The target is a DUF3630 domain-containing protein from Flavobacteriales: MVINHDFHDYDPKSLFKESDSLKYLNEDLLQCKFPLVDIIIDLGWYGELTSDRGEFRIYIIKSENWEIPSNIIYPKSTEETKELLTKILQYYTSIGDKNEHDNEHN

The starting antibody Fv, with heavy (H:) and light (L:) chains each numbered sequentially: VH: EVQLVQSGAEVKKPGASVKVSCKASGFTSTNYYVHWVRQRPGQGLEWIGWINPKKGRSMFDPKFQGKARITVDASISTAYLELSRLRSDDTAVYYCSRDDHDYWGQGTLVTVSS VL: AVVMTQTPLSLPVTLGQPASISCKSSQSLDDGDIFPNLNWFQQRPGQSPKRLIYLEFARDSGVPDRFSGSGSGTDFTLKISRVEAEDLGVYYCWQEIGGFLTFGQGTKLEIK

A model of the two together, with the target as the first chain:
Amino acid sequence: MVINHDFHDYDPKSLFKESDSLKYLNEDLLQCKFPLVDIIIDLGWYGELTSDRGEFRIYIIKSENWEIPSNIIYPKSTEETKELLTKILQYYTSIGDKNEHDNEHN
Amino acid sequence: EVQLVQSGAEVKKPGASVKVSCKASGFTSTNYYVHWVRQRPGQGLEWIGWINPKKGRSMFDPKFQGKARITVDASISTAYLELSRLRSDDTAVYYCSRDDHDYWGQGTLVTVSS
Amino acid sequence: AVVMTQTPLSLPVTLGQPASISCKSSQSLDDGDIFPNLNWFQQRPGQSPKRLIYLEFARDSGVPDRFSGSGSGTDFTLKISRVEAEDLGVYYCWQEIGGFLTFGQGTKLEIK
């Protein structure tokens, strides 16, 4: 599992500050790869950085197919984002561990 | 407040086409796929397809491939469903929703009768 | 194509009693790479569908806590701990798989 982590505890929907939005928000906040199941989990912020308009978005991508994501999730706060992302990452970590055990006989 | 407001009811003859609109407000509409779903009288929900408003790419249930077309006019935050070669069994309420279906339009009744 | 099968199709209930609706996905036995994204709608007569539960367990905003979702693998359940008159209507499970959105047939919740 490869983790790229640039997700900060800043929520423009809770308290908007343009300088913090410009500093902390972008479309590439966190990415985790699960190569044994060919899954990418991608968190980003999508929308204007000069206002609180925009959304966090979690992509679940199978086989590099960004055109047809396996799922797109739209958390409504950083708190919900952390909760949902934790559940998603735990799920795919669990699957990765099972597949490693299954593949050890190769 | 998030809203999806659809165009009014339509009455069409068999063989005609119809274009239903779905205007978004209260959110950045290009951040959300738009889905179309129909419900024929007394029946369940049938998915028609979606559009990615940023890229214009659509996907359809095979039953609607070649019959349905989904487009977006981003300048007015409006998605459209166009159905061609209407038959009487296309009589239904047609709904739009944004991905992940937390908000739906009010529905548009399309009646196809001779 | 994936099929979502709901049981029962009609569920007679007594107000104040619990109700349970089952949904099964035909998604294959070896597809553990699909995150559980099973969702539930409620549709009251003459209204648009309303999302109740998403990601199997999460209640949408404003949904009473008498509604709960559960499940694993291909088997999912919506429970209502105490049915109220406002809960009458049709309930749909749905899932998005491979870019295709699939609905169950619906379960009509009605007075016994």

Every structure and binding effect here comes from a model's prediction and assessment of the interface, not from measurement.

What happens with D to L at position H:99 and P to W at position L:36? Predicted binding is reduced, so the starting design remains the current lead. The mutations remove a charge from CDR-H3 and add bulk to CDR-L1, but neither design docks reliably, so contacts cannot explain the loss.

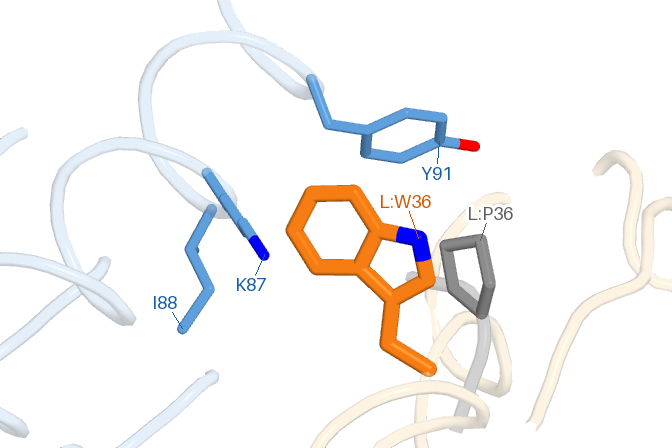
P to W at position L:36 near target K87, I88 and Y91; close-ups show old side chains gray, new ones orange and target residues blue. Here and below, any dashes link polar atoms that lie close in one sampled model; the discussion ignores those that don't recur across predictions.

How about D to S at position H:100 with L to W at position L:55? The calculation disfavors this variant. CDR-H3 loses an acid and CDR-L2 gains a large ring, with the binder's placement still uncertain.

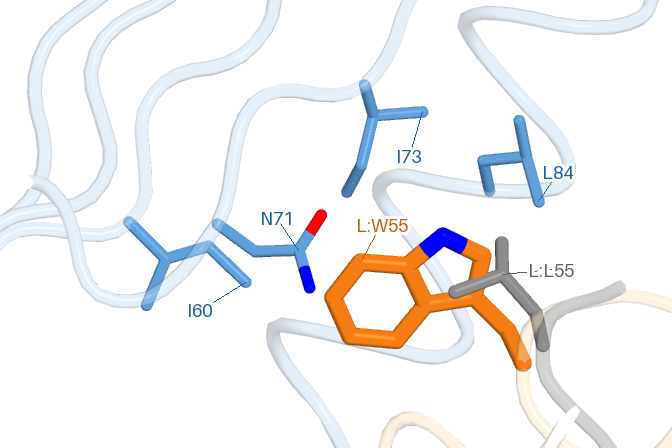
L to W at position L:55, with target I60, N71, I73 and L84.

What follows from N to S at position H:31 and Y to V at position H:33? Predicted affinity falls. Both CDR-H1 side chains shrink, but there is no dependable pose to show why that matters.

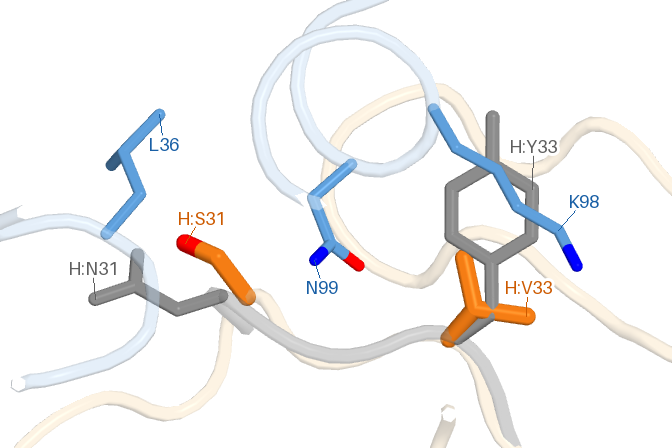
N to S at position H:31 and Y to V at position H:33, with the old binder overlaid on the new pose near target L36, K98 and N99.

What about Y to F at position H:33 with D to N at position H:100? The pair is predicted to stabilize the complex, and this variant becomes the current lead. A credible pose emerges, with H:F33 grazing target E67. H:N100 rests against target Y74 and hydrogen-bonds to the backbone of target I72. Shedding a hydroxyl and a charge may suit this largely hydrophobic strand, though neither mutation is tested alone.

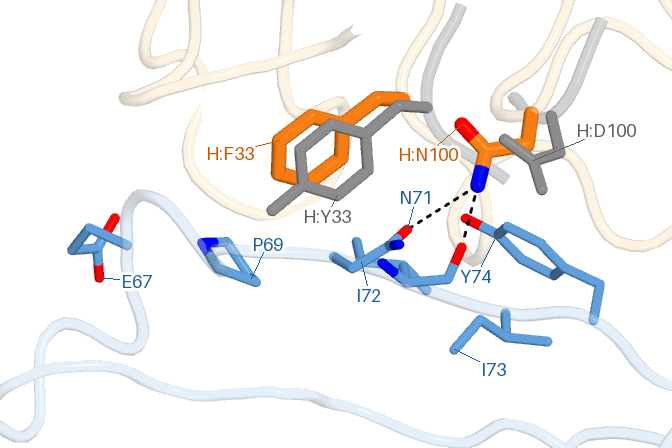
D to N at position H:100 and Y to F at position H:33, with target E67, I72 and Y74.

How do D to Y at position H:99 and F to V at position L:35 fare? They bring a predicted loss, and the pose becomes uncertain. In the current lead, H:D99 hydrogen-bonds to target Y74, while L:F35 nestles among target I60, I88, Y91 and Y92. Valine may underfill that patch, and tyrosine may be too bulky to replace the aspartate.

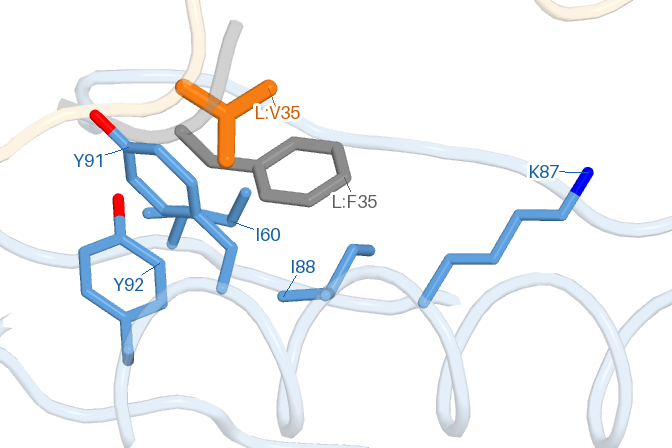
F to V at position L:35, with target I60, I88, Y91 and Y92.

What comes of reverting N to D at position H:100 alongside N to S at position L:37? Predicted binding is essentially unchanged, and the current lead stays. H:D100 still lies against target Y74 but lacks the backbone hydrogen bond, and the shorter L:S37 loosens contact with target N71. Neither asparagine appears essential.

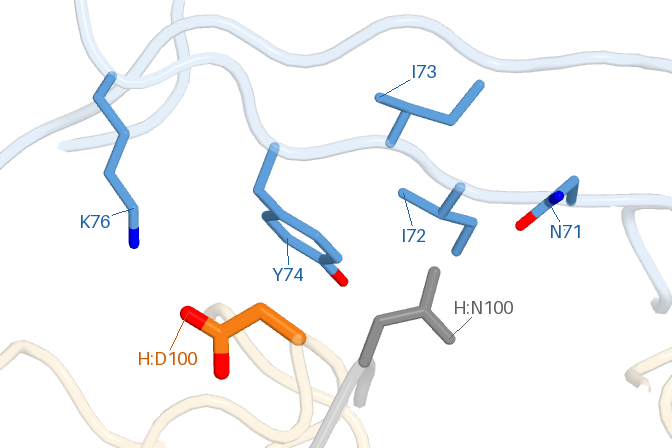
N to D at position H:100, with target I72, Y74 and K76.

What is the effect of G to S at position L:32 and G to D at position L:98? Predicted affinity rises, and both mutations carry forward. L:S32, previously without a steady partner, just brushes target Y92. In CDR-L3, where glycine only skimmed target I68, L:D98 forms a salt bridge with target K62 and hydrogen-bonds to target S70, including backbone to backbone. These polar links plausibly help, but other contacts shift too: L:Y54 settles against target K76 and E80, H:F33 meets target P69, and H:N100 loses its backbone bond.

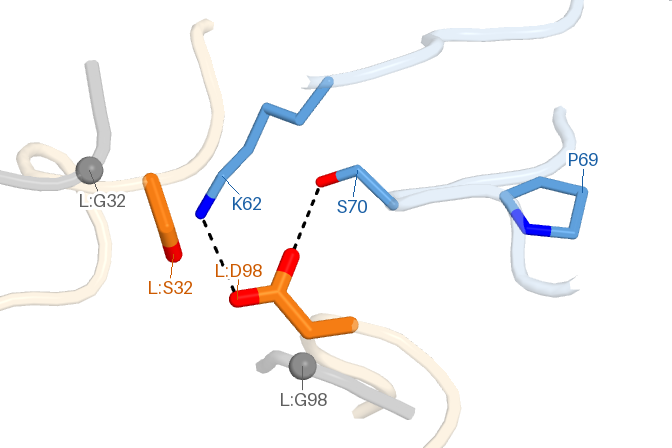
G to D at position L:98 and G to S at position L:32, with target K62, P69 and S70.

What do Y to F at position H:32 and I to D at position L:34 do? They are predicted to destabilize the complex greatly, leaving no reliable pose. Phenylalanine lacks the hydroxyl with which H:Y32 can hydrogen-bond to target E55. L:I34 lightly contacts target Y91 and Y92, an aromatic surface where a charge may be costly. Either change could be responsible.

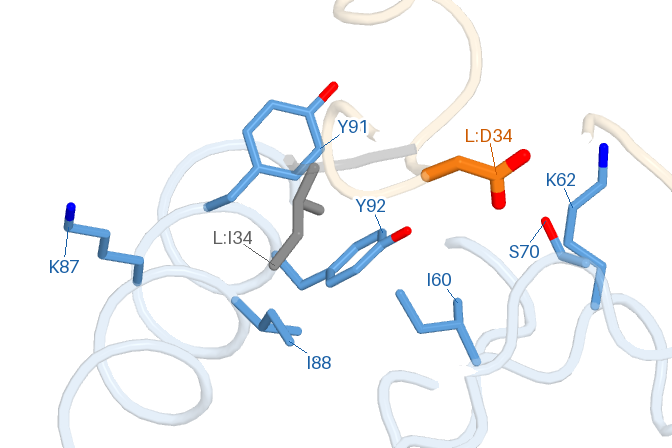
I to D at position L:34, overlaid on the earlier pose near target I88, Y91 and Y92.

And K to Y at position H:54 with D to P at position L:60? Predicted binding is sharply reduced, and the placement becomes doubtful. Each mutation removes a salt-bridge partner: H:K54 pairs with target E27, and L:D60 with target K76. Lost charge pairing is a likely cause, though proline could also distort CDR-L2.

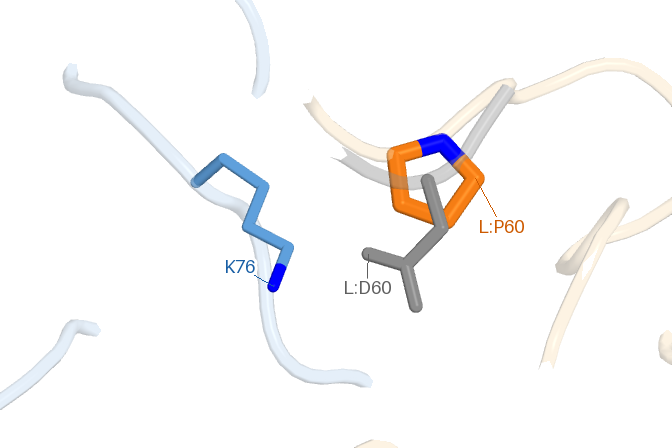
D to P at position L:60, overlaid on the earlier pose beside target K76.

Where do D to G at position H:99 and Y to L at position L:54 lead? The result is a predicted loss, with no trustworthy pose. Glycine has no side chain to offer target Y74. The framework residue L:Y54 lies against target K76 and E80 and hydrogen-bonds to the latter, a combination that leucine's side chain cannot supply.

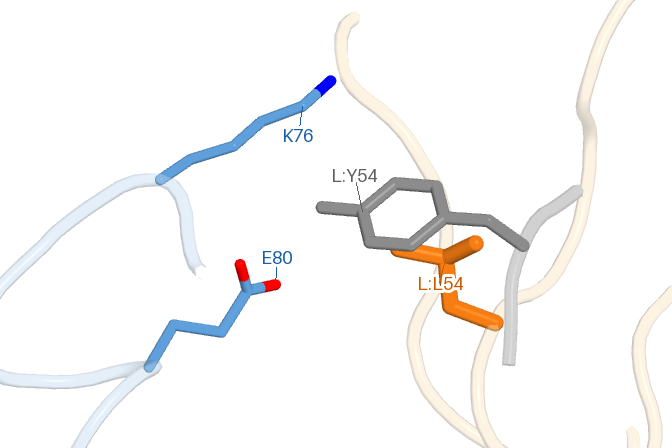
Y to L at position L:54, with target K76 and E80.

What if F to P at position L:35 accompanies E to D at position L:96? Predicted affinity falls steeply, and the docking is unresolved. L:F35 leans on target I88 in the current lead, whereas L:E96 only grazes target S70 and N71. Losing the ring and constraining CDR-L1 may be the problem, although the shorter acid could contribute.

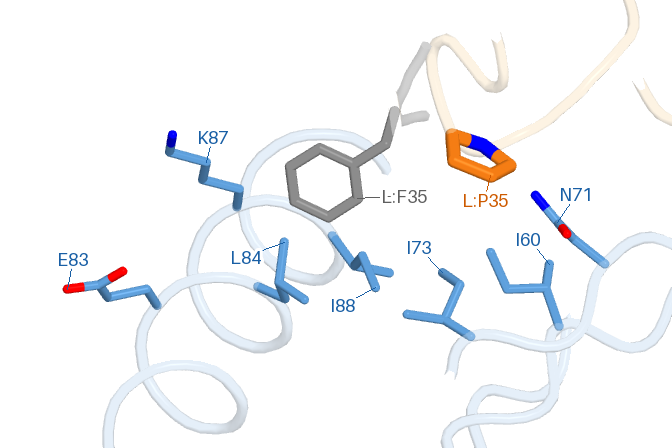
F to P at position L:35, overlaid on the earlier pose near target I60, L84 and I88.

How does S to I at position L:32 fare with G to L at position L:99? This variant gives a large predicted gain and becomes the current lead. L:L99 presses against target I68, which glycine scarcely reached, suggesting useful hydrophobic burial. L:I32 merely trades a faint contact with target Y92 for another with target K62, but nearby L:D30 gains a hydrogen bond to target Y91 and L:D33 meets target V37. Either loop may therefore contribute. The gain comes despite L:D98 losing its salt bridge.

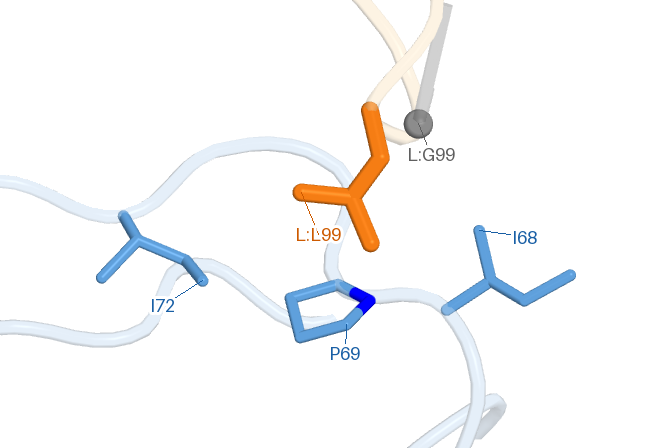
G to L at position L:99, with target I68, P69 and I72.

What results from D to F at position H:99 and E to N at position L:96? The calculation strongly disfavors them. The hydrogen bond from H:D99 to target Y74 disappears, and phenylalanine finds no lasting partner. H:K55 also loses its salt bridge to target E67, and L:Y54 its packing against target K76 and E80. New hydrogen bonds, including from L:N96 to the backbone of target S70, apparently cannot compensate.

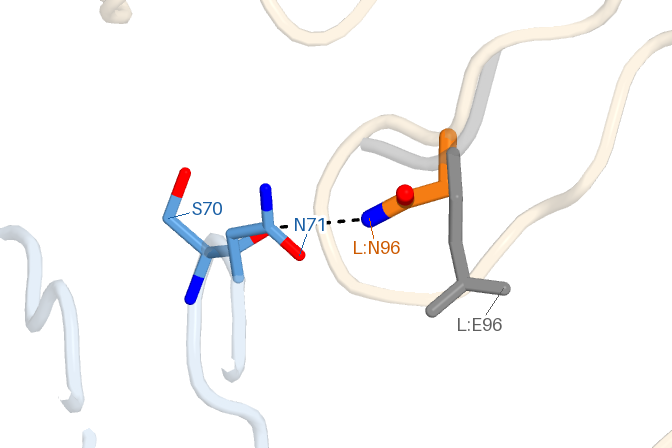
E to N at position L:96, with target S70 and N71.

What about R to F at position H:57 plus D to E at position L:98? Predicted affinity holds about level, so neither is kept. H:F57 sits more firmly on target I68 than arginine does. L:E98 retains the backbone pairing with target S70 but loses aspartate's additional hydrogen bond to it. These effects may cancel, or each may be small.

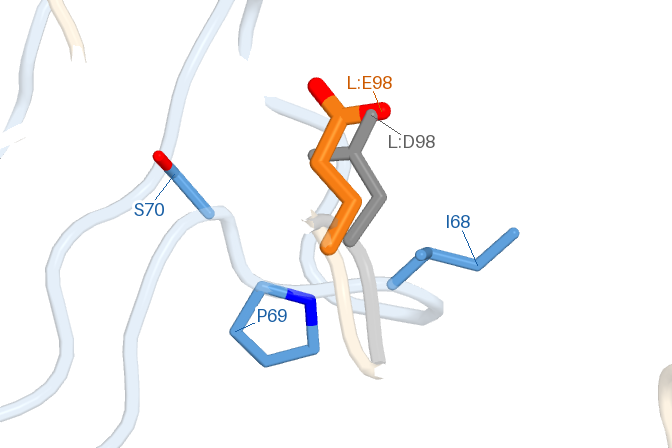
D to E at position L:98, with target I68, P69 and S70.

How does the complex respond to K to N at position H:55 and D to P at position L:33? There is no clear predicted gain or loss, and the current lead stands. H:N55 gives up the salt bridge to target E67. L:P33 keeps the contact with target V37 and the backbone bond to target Y92, and also reaches target I95. The bridge seems dispensable, or offset by this added packing.

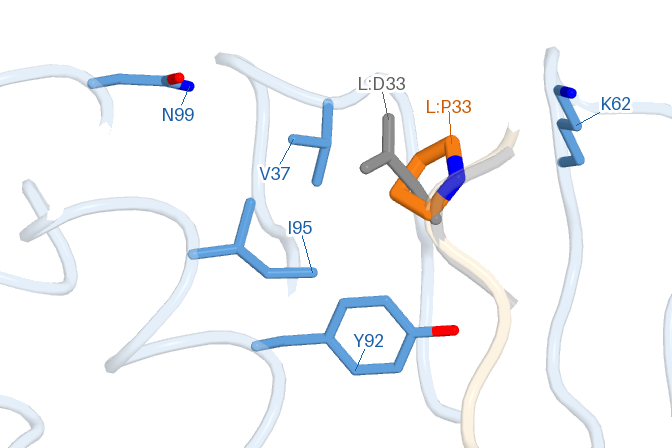
D to P at position L:33, with target V37, Y92 and I95.

What do N to M at position H:31 and D to E at position L:30 bring? Predicted binding is about the same, and neither is adopted. H:M31 preserves the backbone bond to target R57 and adds packing there and on target Y46. L:E30 rests against target Y91 instead of hydrogen-bonding to it. Extra contact alone evidently does not ensure a predicted gain.

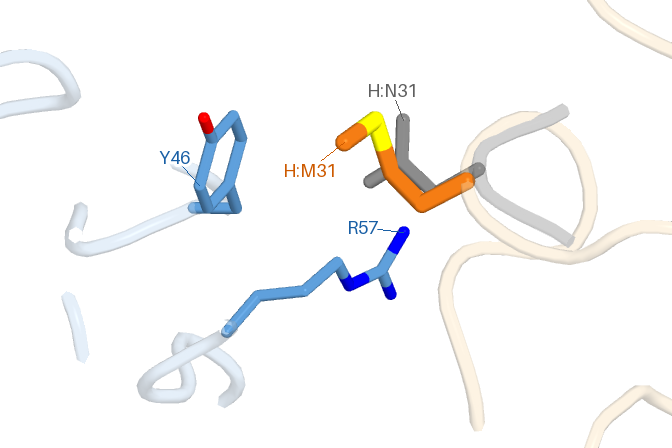
N to M at position H:31, with target Y46 and R57.

And L to F at position L:29 with L to I at position L:55? The calculation shows no real preference, leaving the current lead in place. L:F29, like leucine, hardly reaches target Y91. L:I55 covers target I73 and L84 as before, consistent with a swap between similarly sized hydrophobic residues.

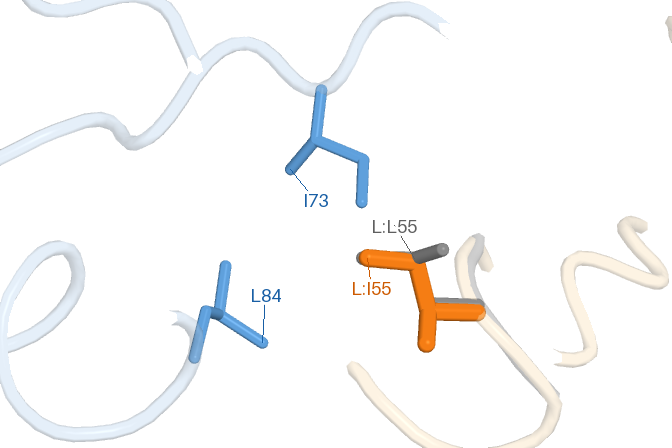
L to I at position L:55, with target I73 and L84.

What happens with D to V at position L:30 and F to R at position L:35? The predicted loss is large. L:V30 drops the hydrogen bond to target Y91. L:R35 makes no stable contact, whereas phenylalanine fits against target K87, I88, Y91 and Y92. A positive charge probably suits this hydrophobic, lysine-edged patch poorly, and L:D33 also loses its backbone bond to target Y92.

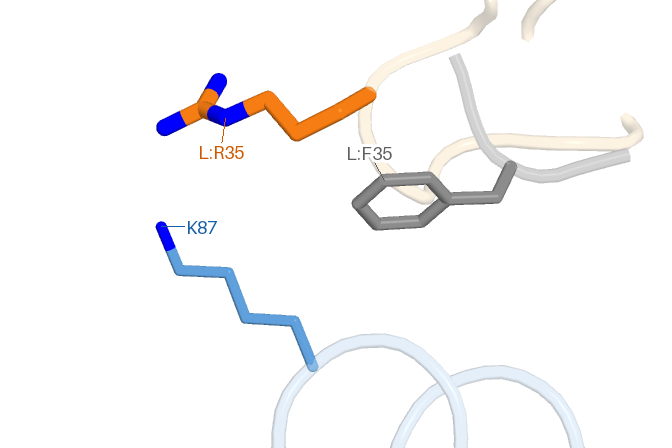
F to R at position L:35, with the old binder overlaid on the new pose beside target K87.

The best design overall carries Y to F at position H:33, D to N at position H:100, G to I at position L:32, G to D at position L:98 and G to L at position L:99. Its predicted binding is greatly improved over the start, with a moderately confident interface.

Its sequence is: VH: EVQLVQSGAEVKKPGASVKVSCKASGFTSTNYFVHWVRQRPGQGLEWIGWINPKKGRSMFDPKFQGKARITVDASISTAYLELSRLRSDDTAVYYCSRDNHDYWGQGTLVTVSS VL: AVVMTQTPLSLPVTLGQPASISCKSSQSLDDIDIFPNLNWFQQRPGQSPKRLIYLEFARDSGVPDRFSGSGSGTDFTLKISRVEAEDLGVYYCWQEIDLFLTFGQGTKLEIK

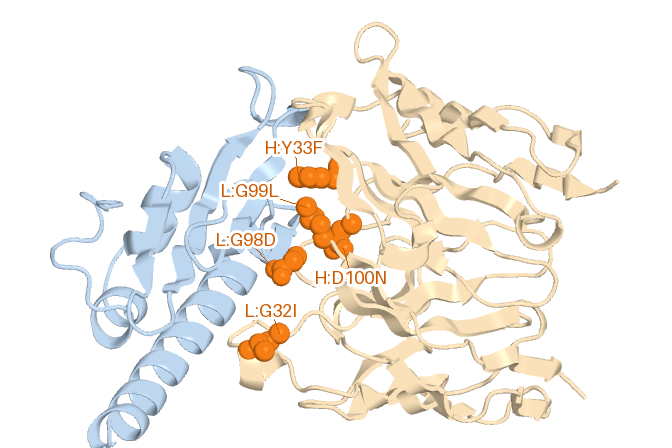
The final complex, with the target pale blue, the binder pale orange and side chains differing from the start as orange spheres.

Against this target, the predictions favor hydrophobic contacts framed by well-placed polar groups, although paired mutations make each position's role an inference. They favor an aromatic ring at L:35 against the target helix bearing I88, Y91 and Y92, leucine at L:99 against target I68, and leucine or isoleucine at L:55 over target I73 and L84. Along the target strand from S70, they favor an acid at L:98 pairing with its backbone, phenylalanine at H:33 against target I72, and aspartate at H:99 bonding to target Y74. Tyrosines at H:32 and L:54 engage target E55 and E80 respectively, while L:D60 pairs with target K76.

Every variant replacing H:D99 or L:F35 is disfavored by the calculation. The predictions also caution against stripping those tyrosine hydroxyls, removing the acid at L:60 or charging L:34. There appears to be more freedom at H:31, H:55, H:57, L:29 and L:33.